Interviewer: What is the target, and where does the binder sit?

Designer: It is a bacterial thioesterase, and a nanobody meets it across helices and neighboring loops. Both the complexes and the binding outcomes are computed, not measured.

Interviewer: The target sequence is: MSAYERTYTVRWADMDPNGHMRHSAYADYAAQHRIEYLSEHGFTLPFFAKTGIGPILFREDTRFLKELHINEQLRVTGELSGLSEDGSRWNIVHTLYKPDGRPAATVTVEGAWLDLRARKLTIPPIEITALMRELPRHASYQDIIREK

The starting nanobody, numbered sequentially rather than by an antibody scheme, is: QVQLQESGGGLVQAGGSLRLSCAASGRTEGIFRMGWFRQAPGKEREFVAAIIPLAGKTKYVDSVKGRFTISRDNSKNTVYLEMNSLKPEDTAVYYCGATRRALRDASRPEDYDYWGQGTQVTVSS

In silico complex, binder last:
């Protein structure tokens, strides 16, 4: 595991009636990890509002492996599994770990950058692509070849 | 490929102010971070301040917090260091550095790939 992991405490609001983390909460923690990676370097909501770009997802695939319960410490990682040459498309595998180190779930996302005003996919600044390349690579990594 | 040119140094009395500039030229696209370092005679180059120009995120060494401000003008590919309340211990050659790497910590001189030739700042008592 790398320095790009985050720890969260599972909240009461994350639970379903059976006392287990509800299915949608896993993706919420994965999204939080992605946003915090960007904001750590100053790429925050005000930055995205000013520049008029933002990330979007095309696909989100969650695999549930083990239950998570209230007040457990949850470790979330992010590993790059795809990136296009221009940085406009990106795939990330998140793994959510129980305190004992066993994986509880994976959340795999396929995403892109959107020009919020034009509502079209866009090429992000080179600096953001450089930040994405600093993520550890997942074993499944493959370059994304964009069709023109 | 990237050239950095510092300017704005000089002699100033303690308590005074100076503004340093670092203009980047050449292949400046993709510079992730720019920083100011300083070196007094007989000492190693030490971190002063850094900025991620696109994001505006800054970092300072503790000894200059509240006195120095790093800023940028992206239209000119230029980074500034406004130095206020100068002390004799601020006397040094000030160097501008740049890197394309998205490193978490900006304070290590060995992580910067491009350097200017430096500008002298002398603070008299």
């Amino acid at each position: 595991m790398s320095a790009y992991e985050r720890t969260y405490t599972v909240r009461w609001a994350d639970m379903d009636p059976n006392g287990h983390m509800r299915h949608s909460a896993y993706a919420d923690y994965a999204a939080q990890h992605r946003i915090e990676y960007l904001s750590e370097h100053g790429f925050t909501l005000p930055f995205f509002a000013k520049t008029g770009i933002g990330p979007i997802l095309f696909r989100e695939d969650t695999r549930f492996l083990k239950e998570l319960h209230i007040n457990e410490q949850l470790r979330v990682t992010g590993e790059l599994s795809g990136l296009s040459e221009d940085g406009s498309r990106w795939n990330i595998v998140h793994t959510l770990y129980k305190p004992d180190g066993r994986p509880a779930a994976t959340v795999t996302v396929e995403g892109a950058w959107l020009d919020l005003r034009a509502r079209k996919l866009t090429i992000p600044p080179i600096e953001i692509t450089a930040l994405m390349r600093e993520l550890p690579r997942h074993a499944s990594y493959q370059d994304i070849i964009r069709e023109k | 490929q990237v050239q950095l040119q510092e300017s704005g140094g000089g002699l100033v009395q303690a308590g005074g102010s100076l503004r340093l500039s670092c203009a980047a030229s050449g292949r400046t696209e993709g510079i992730f971070r720019m920083g100011w370092f300083r070196q007094a005679p007989g000492k190693e180059r030490e971190f002063v301040a850094a900025i991620i120009p696109l994001a505006g995120k800054t970092k300072y060494v503790d000894s200059v917090k509240g006195r120095f401000t790093i800023s940028r003008d992206n239209s000119k590919n230029t980074v500034y260091l406004e130095m206020n309340s100068l002390k004799p211990e601020d006397t040094a050659v000030y160097y501008c550095g740049a890197t394309r790497r998205a490193l978490r910590d900006a304070s290590r001189p060995e992580d910067y790939d491009y350097w200017g030739q430096g500008t002298q700042v002398t603070v008299s008592s």

With R104->S in the binder's CDR3, is the complex more or less stable?

Designer: Less stable, by prediction. R104 forms a salt bridge with target E40, hydrogen-bonds to the A3 backbone and rests against A3 and Y4, though near the like-charged R6. Serine keeps no lasting contact, probably for lack of reach. Binder L103 gains target E134, but the start remains the running best.

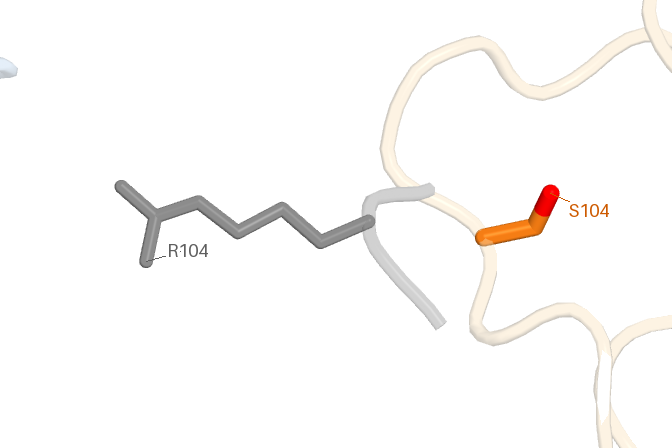
R104->S, old binder overlaid on the new pose; close-ups show old side chains gray, new ones orange and any nearby target residues blue. Only one of the repeated predictions is pictured each time, with dashes for its possible hydrogen bonds; some don't hold up in repeat predictions, and the text doesn't count them.

Interviewer: True or false: I52->V with L54->A, in CDR2, boosts affinity.

Designer: False; predicted affinity drops sharply. Valine only grazes target H41 and F43, where isoleucine sits against H41. Alanine keeps target E127 but gives up leucine's contacts with F43, F47 and P125. Binder R104 also loses its hydrogen bond. Lost hydrophobic burial is a likely cause, though neither substitution is isolated.

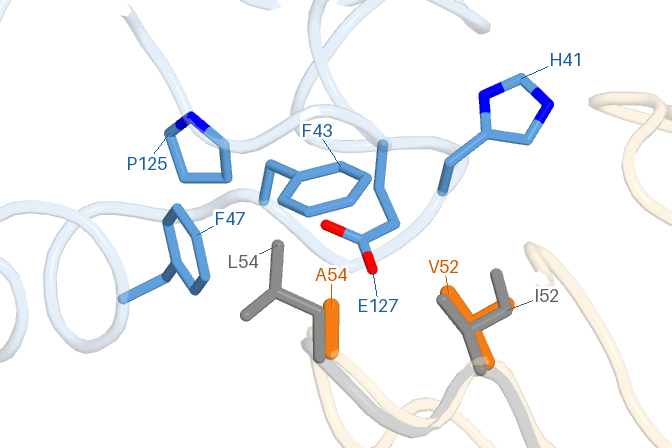
I52->V and L54->A beside target H41, F43, F47, P125 and E127.

Interviewer: Would you expect L103->P, in CDR3, to loosen the hold?

Designer: No, the modeled hold tightens, and this becomes the running best. Leucine has no persistent contact, and proline just brushes target E134. Binder F32 gains target L131, while binder K57 loses its hydrogen bond to the target's E40 backbone. Proline may steady the loop in a useful shape.

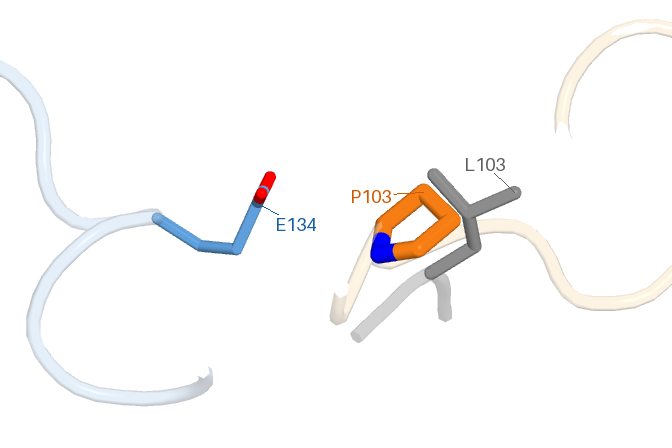
L103->P near target E134.

Interviewer: Is F32->E with K57->Q bad news?

Designer: Yes, predicted binding suffers badly, and no reliable pose emerges. F32, in CDR1, lies against target F43, E127 and L131; K57, in CDR2, against H41 and G42. A carboxylate plausibly clashes with those oily and acidic neighbors, but the lysine substitution may contribute too.

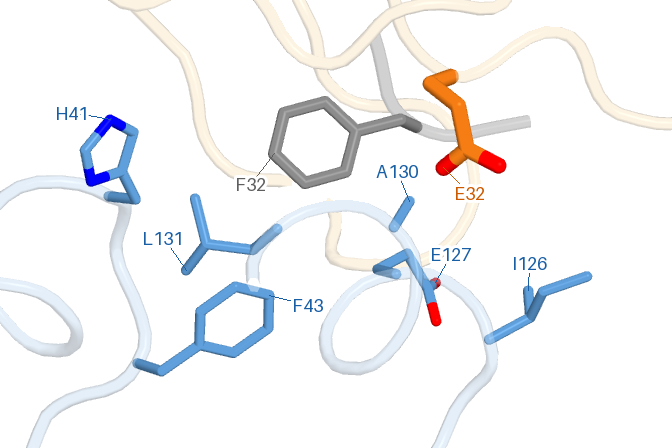
F32->E among target H41, F43, E127 and L131.

Interviewer: Which way does L54->H push binding?

Designer: Far downward in the prediction, with the binder's placement uncertain. Leucine nestles among target F43, F47, P125 and E127. That largely nonpolar patch probably suits a polar ring poorly.

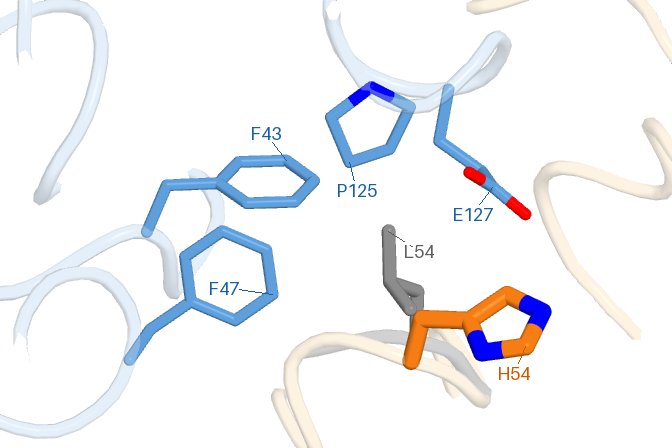
L54->H beside target F43, F47, P125 and E127.

Interviewer: Is R101->Y, in CDR3, deleterious?

Designer: Yes, severely so in the model, which finds no dependable pose. Arginine only skims target E134, so direct contact explains little. Its positive charge may matter near that acid.

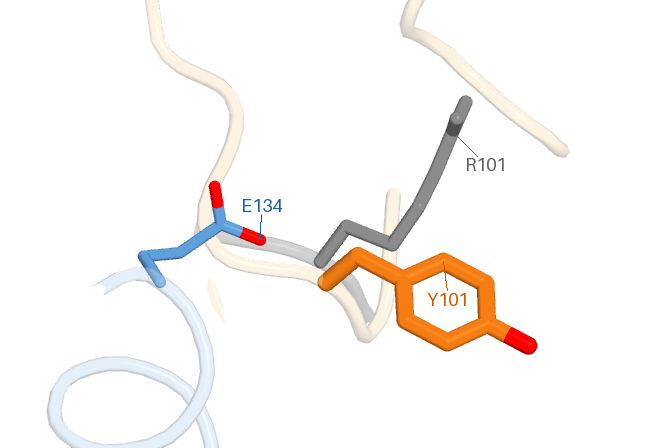
R101->Y overlaid on the earlier pose, near target E134.

Interviewer: And with R101->P, is the complex more or less stable?

Designer: Much less stable, as computed, again without a trustworthy pose. Both replacements remove the charge near target E134, though arginine could instead be supporting the loop's shape.

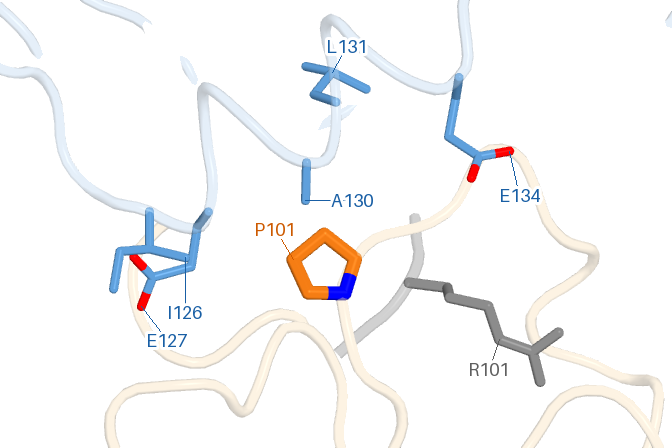
R101->P overlaid on the earlier pose, near target E127, A130, L131 and E134.

Interviewer: True or false: E29->R with R108->P raises affinity.

Designer: False; predicted affinity stays about level. In CDR1, R29 leans on target I126, where glutamate has no consistent contact. Position 108, in CDR3, stays unengaged either way. The extra contact brings no evident net benefit, and the running best stands.

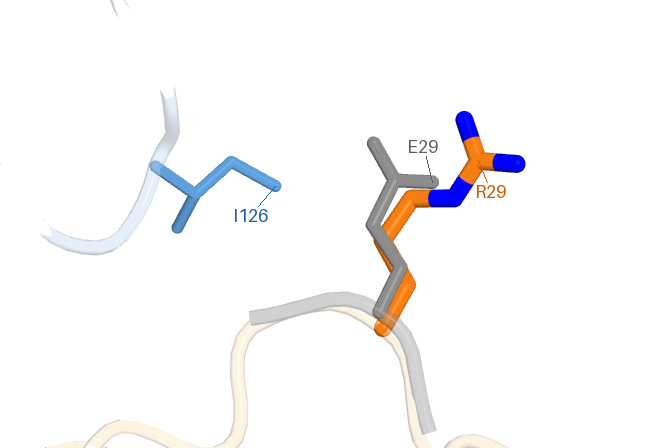
E29->R beside target I126.

Interviewer: Would G30->T with P103->N loosen the hold?

Designer: Yes, the modeled hold loosens greatly, and the pose becomes doubtful. G30, in CDR1, lightly touches target I126 and E127, and P103 brushes E134. Glycine and proline both have unusual backbone preferences, so either loop might be distorted.

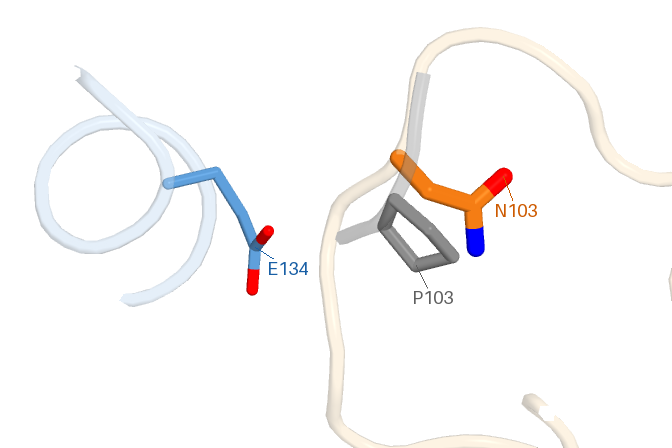
P103->N near target E134.

Interviewer: Is I31->L, in CDR1, bad news?

Designer: No, it is predicted to be roughly neutral. Both similarly sized hydrophobic side chains merely graze target E127. The running best keeps isoleucine.

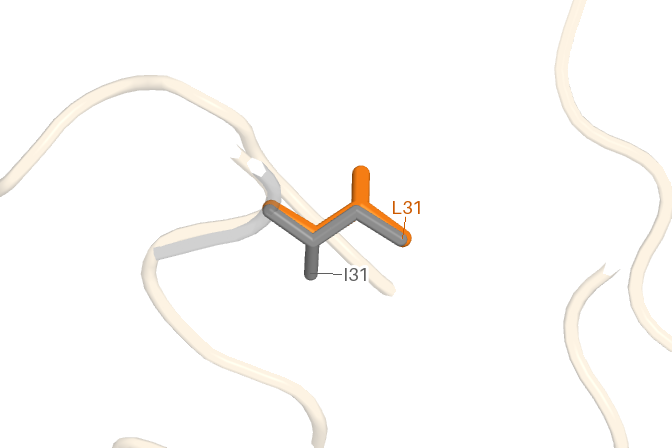
I31->L, with no target residue close enough to draw.

Interviewer: In which direction does A102->S, in CDR3, move binding?

Designer: Steeply downward, by prediction. Alanine fits against target A130 and L131, while serine retains only L131. Binder K57 regains its hydrogen bond to the target's E40 backbone, but that doesn't compensate. A hydroxyl is probably costly on this nonpolar helix face.

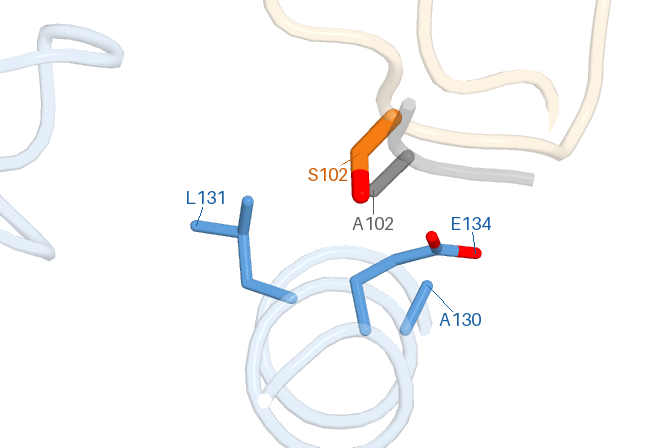
A102->S beside target A130, L131 and E134.

Interviewer: Is P103->E deleterious?

Designer: Yes, strongly in the model, leaving no credible pose. Proline brushes target E134, which could repel a glutamate. Yet uncharged leucine also trails proline, so backbone shape may matter too.

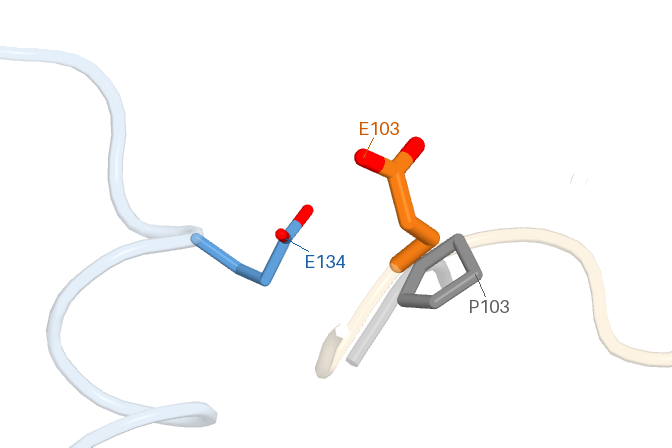
P103->E overlaid on the earlier pose, near target E134.

Interviewer: Does R104->E make the complex more or less stable?

Designer: Far less stable, as predicted. Glutamate touches target A3 and hydrogen-bonds to its backbone, but loses arginine's Y4 contact and E40 salt bridge. As with serine, those losses seem to outweigh relief from the like-charged target R6.

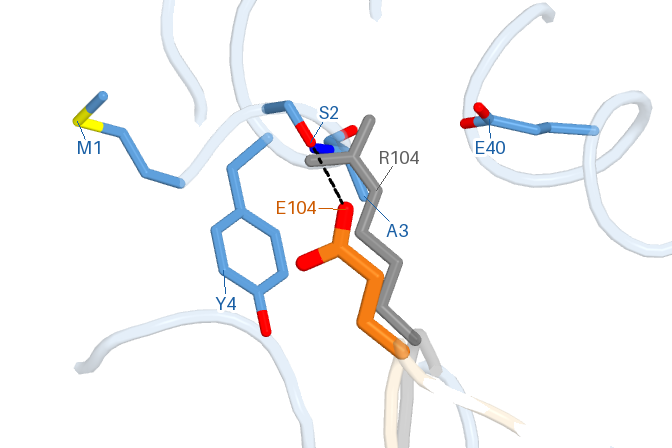
R104->E beside target A3, Y4 and E40.

Interviewer: True or false: I52->S improves affinity.

Designer: False; computed affinity falls a long way, with no convincing pose. Isoleucine presses against target H41, and small, polar serine probably cannot cover that ring.

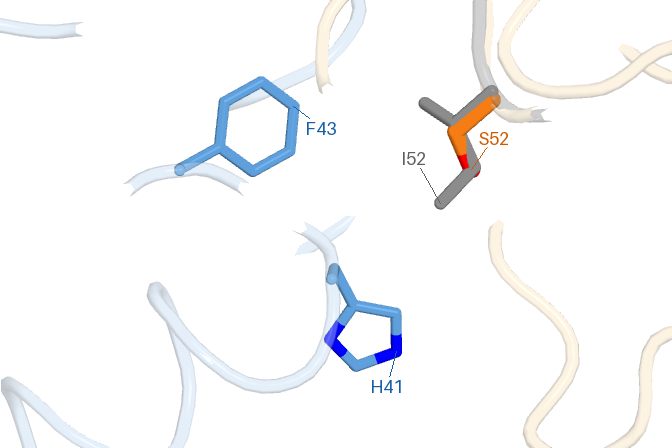
I52->S overlaid on the earlier pose, near target H41 and F43.

Interviewer: Would R100->H with D111->N, both in CDR3, loosen the hold?

Designer: No, it is predicted to tighten, and both carry forward as the running best. Histidine grazes target A130 just as arginine does, and position 111 has no lasting contact before or after. The contacts don't explain the gain, and neither substitution can take sole credit.

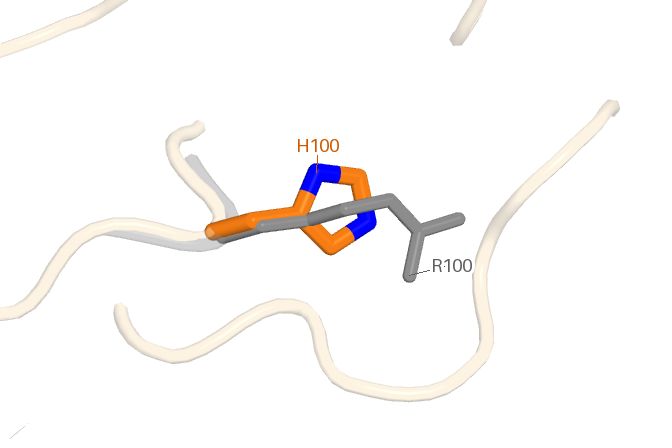
R100->H, with no target residue close enough to draw.

Interviewer: Is I52->F with A55->Q, in CDR2, bad news?

Designer: Yes, predicted binding suffers heavily, and the pose is unresolved. I52 meets target H41, and A55 tucks against G42 and F43. Both replacements are bulkier, so either could crowd this turn.

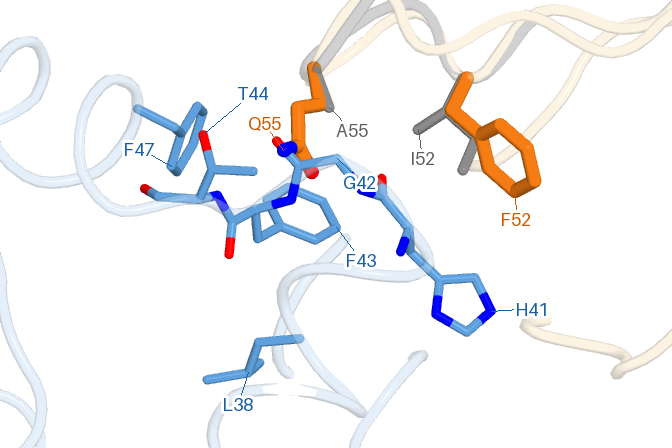
I52->F and A55->Q overlaid on the earlier pose, near target H41, G42 and F43.

Interviewer: Where does R33->K with R104->A push binding?

Designer: Well downward, in the model. In CDR1, lysine loses arginine's faint contact with target H41. Alanine gives up target Y4 and the hydrogen bond to the A3 backbone. That fits the earlier losses at 104, although position 33 may share the blame.

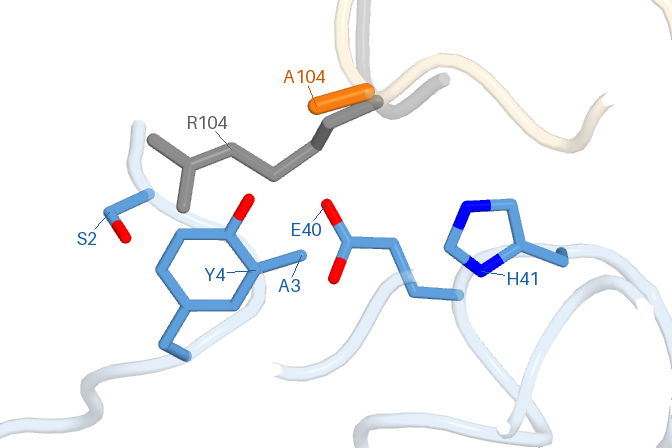
R104->A near target A3, Y4 and E40.

Interviewer: Which design is best overall?

Designer: The one carrying L103->P, R100->H and D111->N. It has a confidently modeled interface and is predicted to bind better than the start.

Its sequence is: QVQLQESGGGLVQAGGSLRLSCAASGRTEGIFRMGWFRQAPGKEREFVAAIIPLAGKTKYVDSVKGRFTISRDNSKNTVYLEMNSLKPEDTAVYYCGATHRAPRDASRPENYDYWGQGTQVTVSS

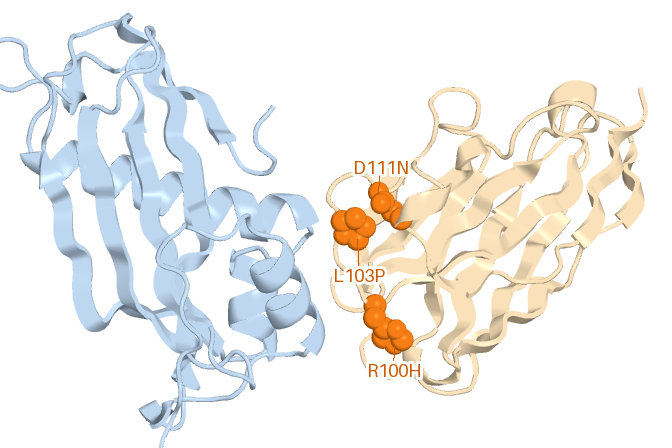
The final complex, target pale blue and binder pale orange, with side chains that differ from the start as orange spheres.

Interviewer: What does this target want from a binder?

Designer: The predictions favor a close, mostly hydrophobic fit. Binder F32 and L54 cover target F43 and E127, with F32 reaching L131 and L54 reaching F47 and P125. Binder I52 and K57 meet target H41, while small alanines sit at 55, against target G42 and F43, and at 102, against A130 and L131. Support for F32, A55 and K57 comes only from contacts and paired substitutions.

In CDR3, they favor arginine at 101, proline at 103 and the H100 and N111 pair. They also favor arginine at 104, reaching target A3 and Y4, although its E40 salt bridge doesn't appear in the final model. They argue against polar side chains at binder positions 52, 54 and 102, acids at 103 and 104, and shrinking 52 and 54 together.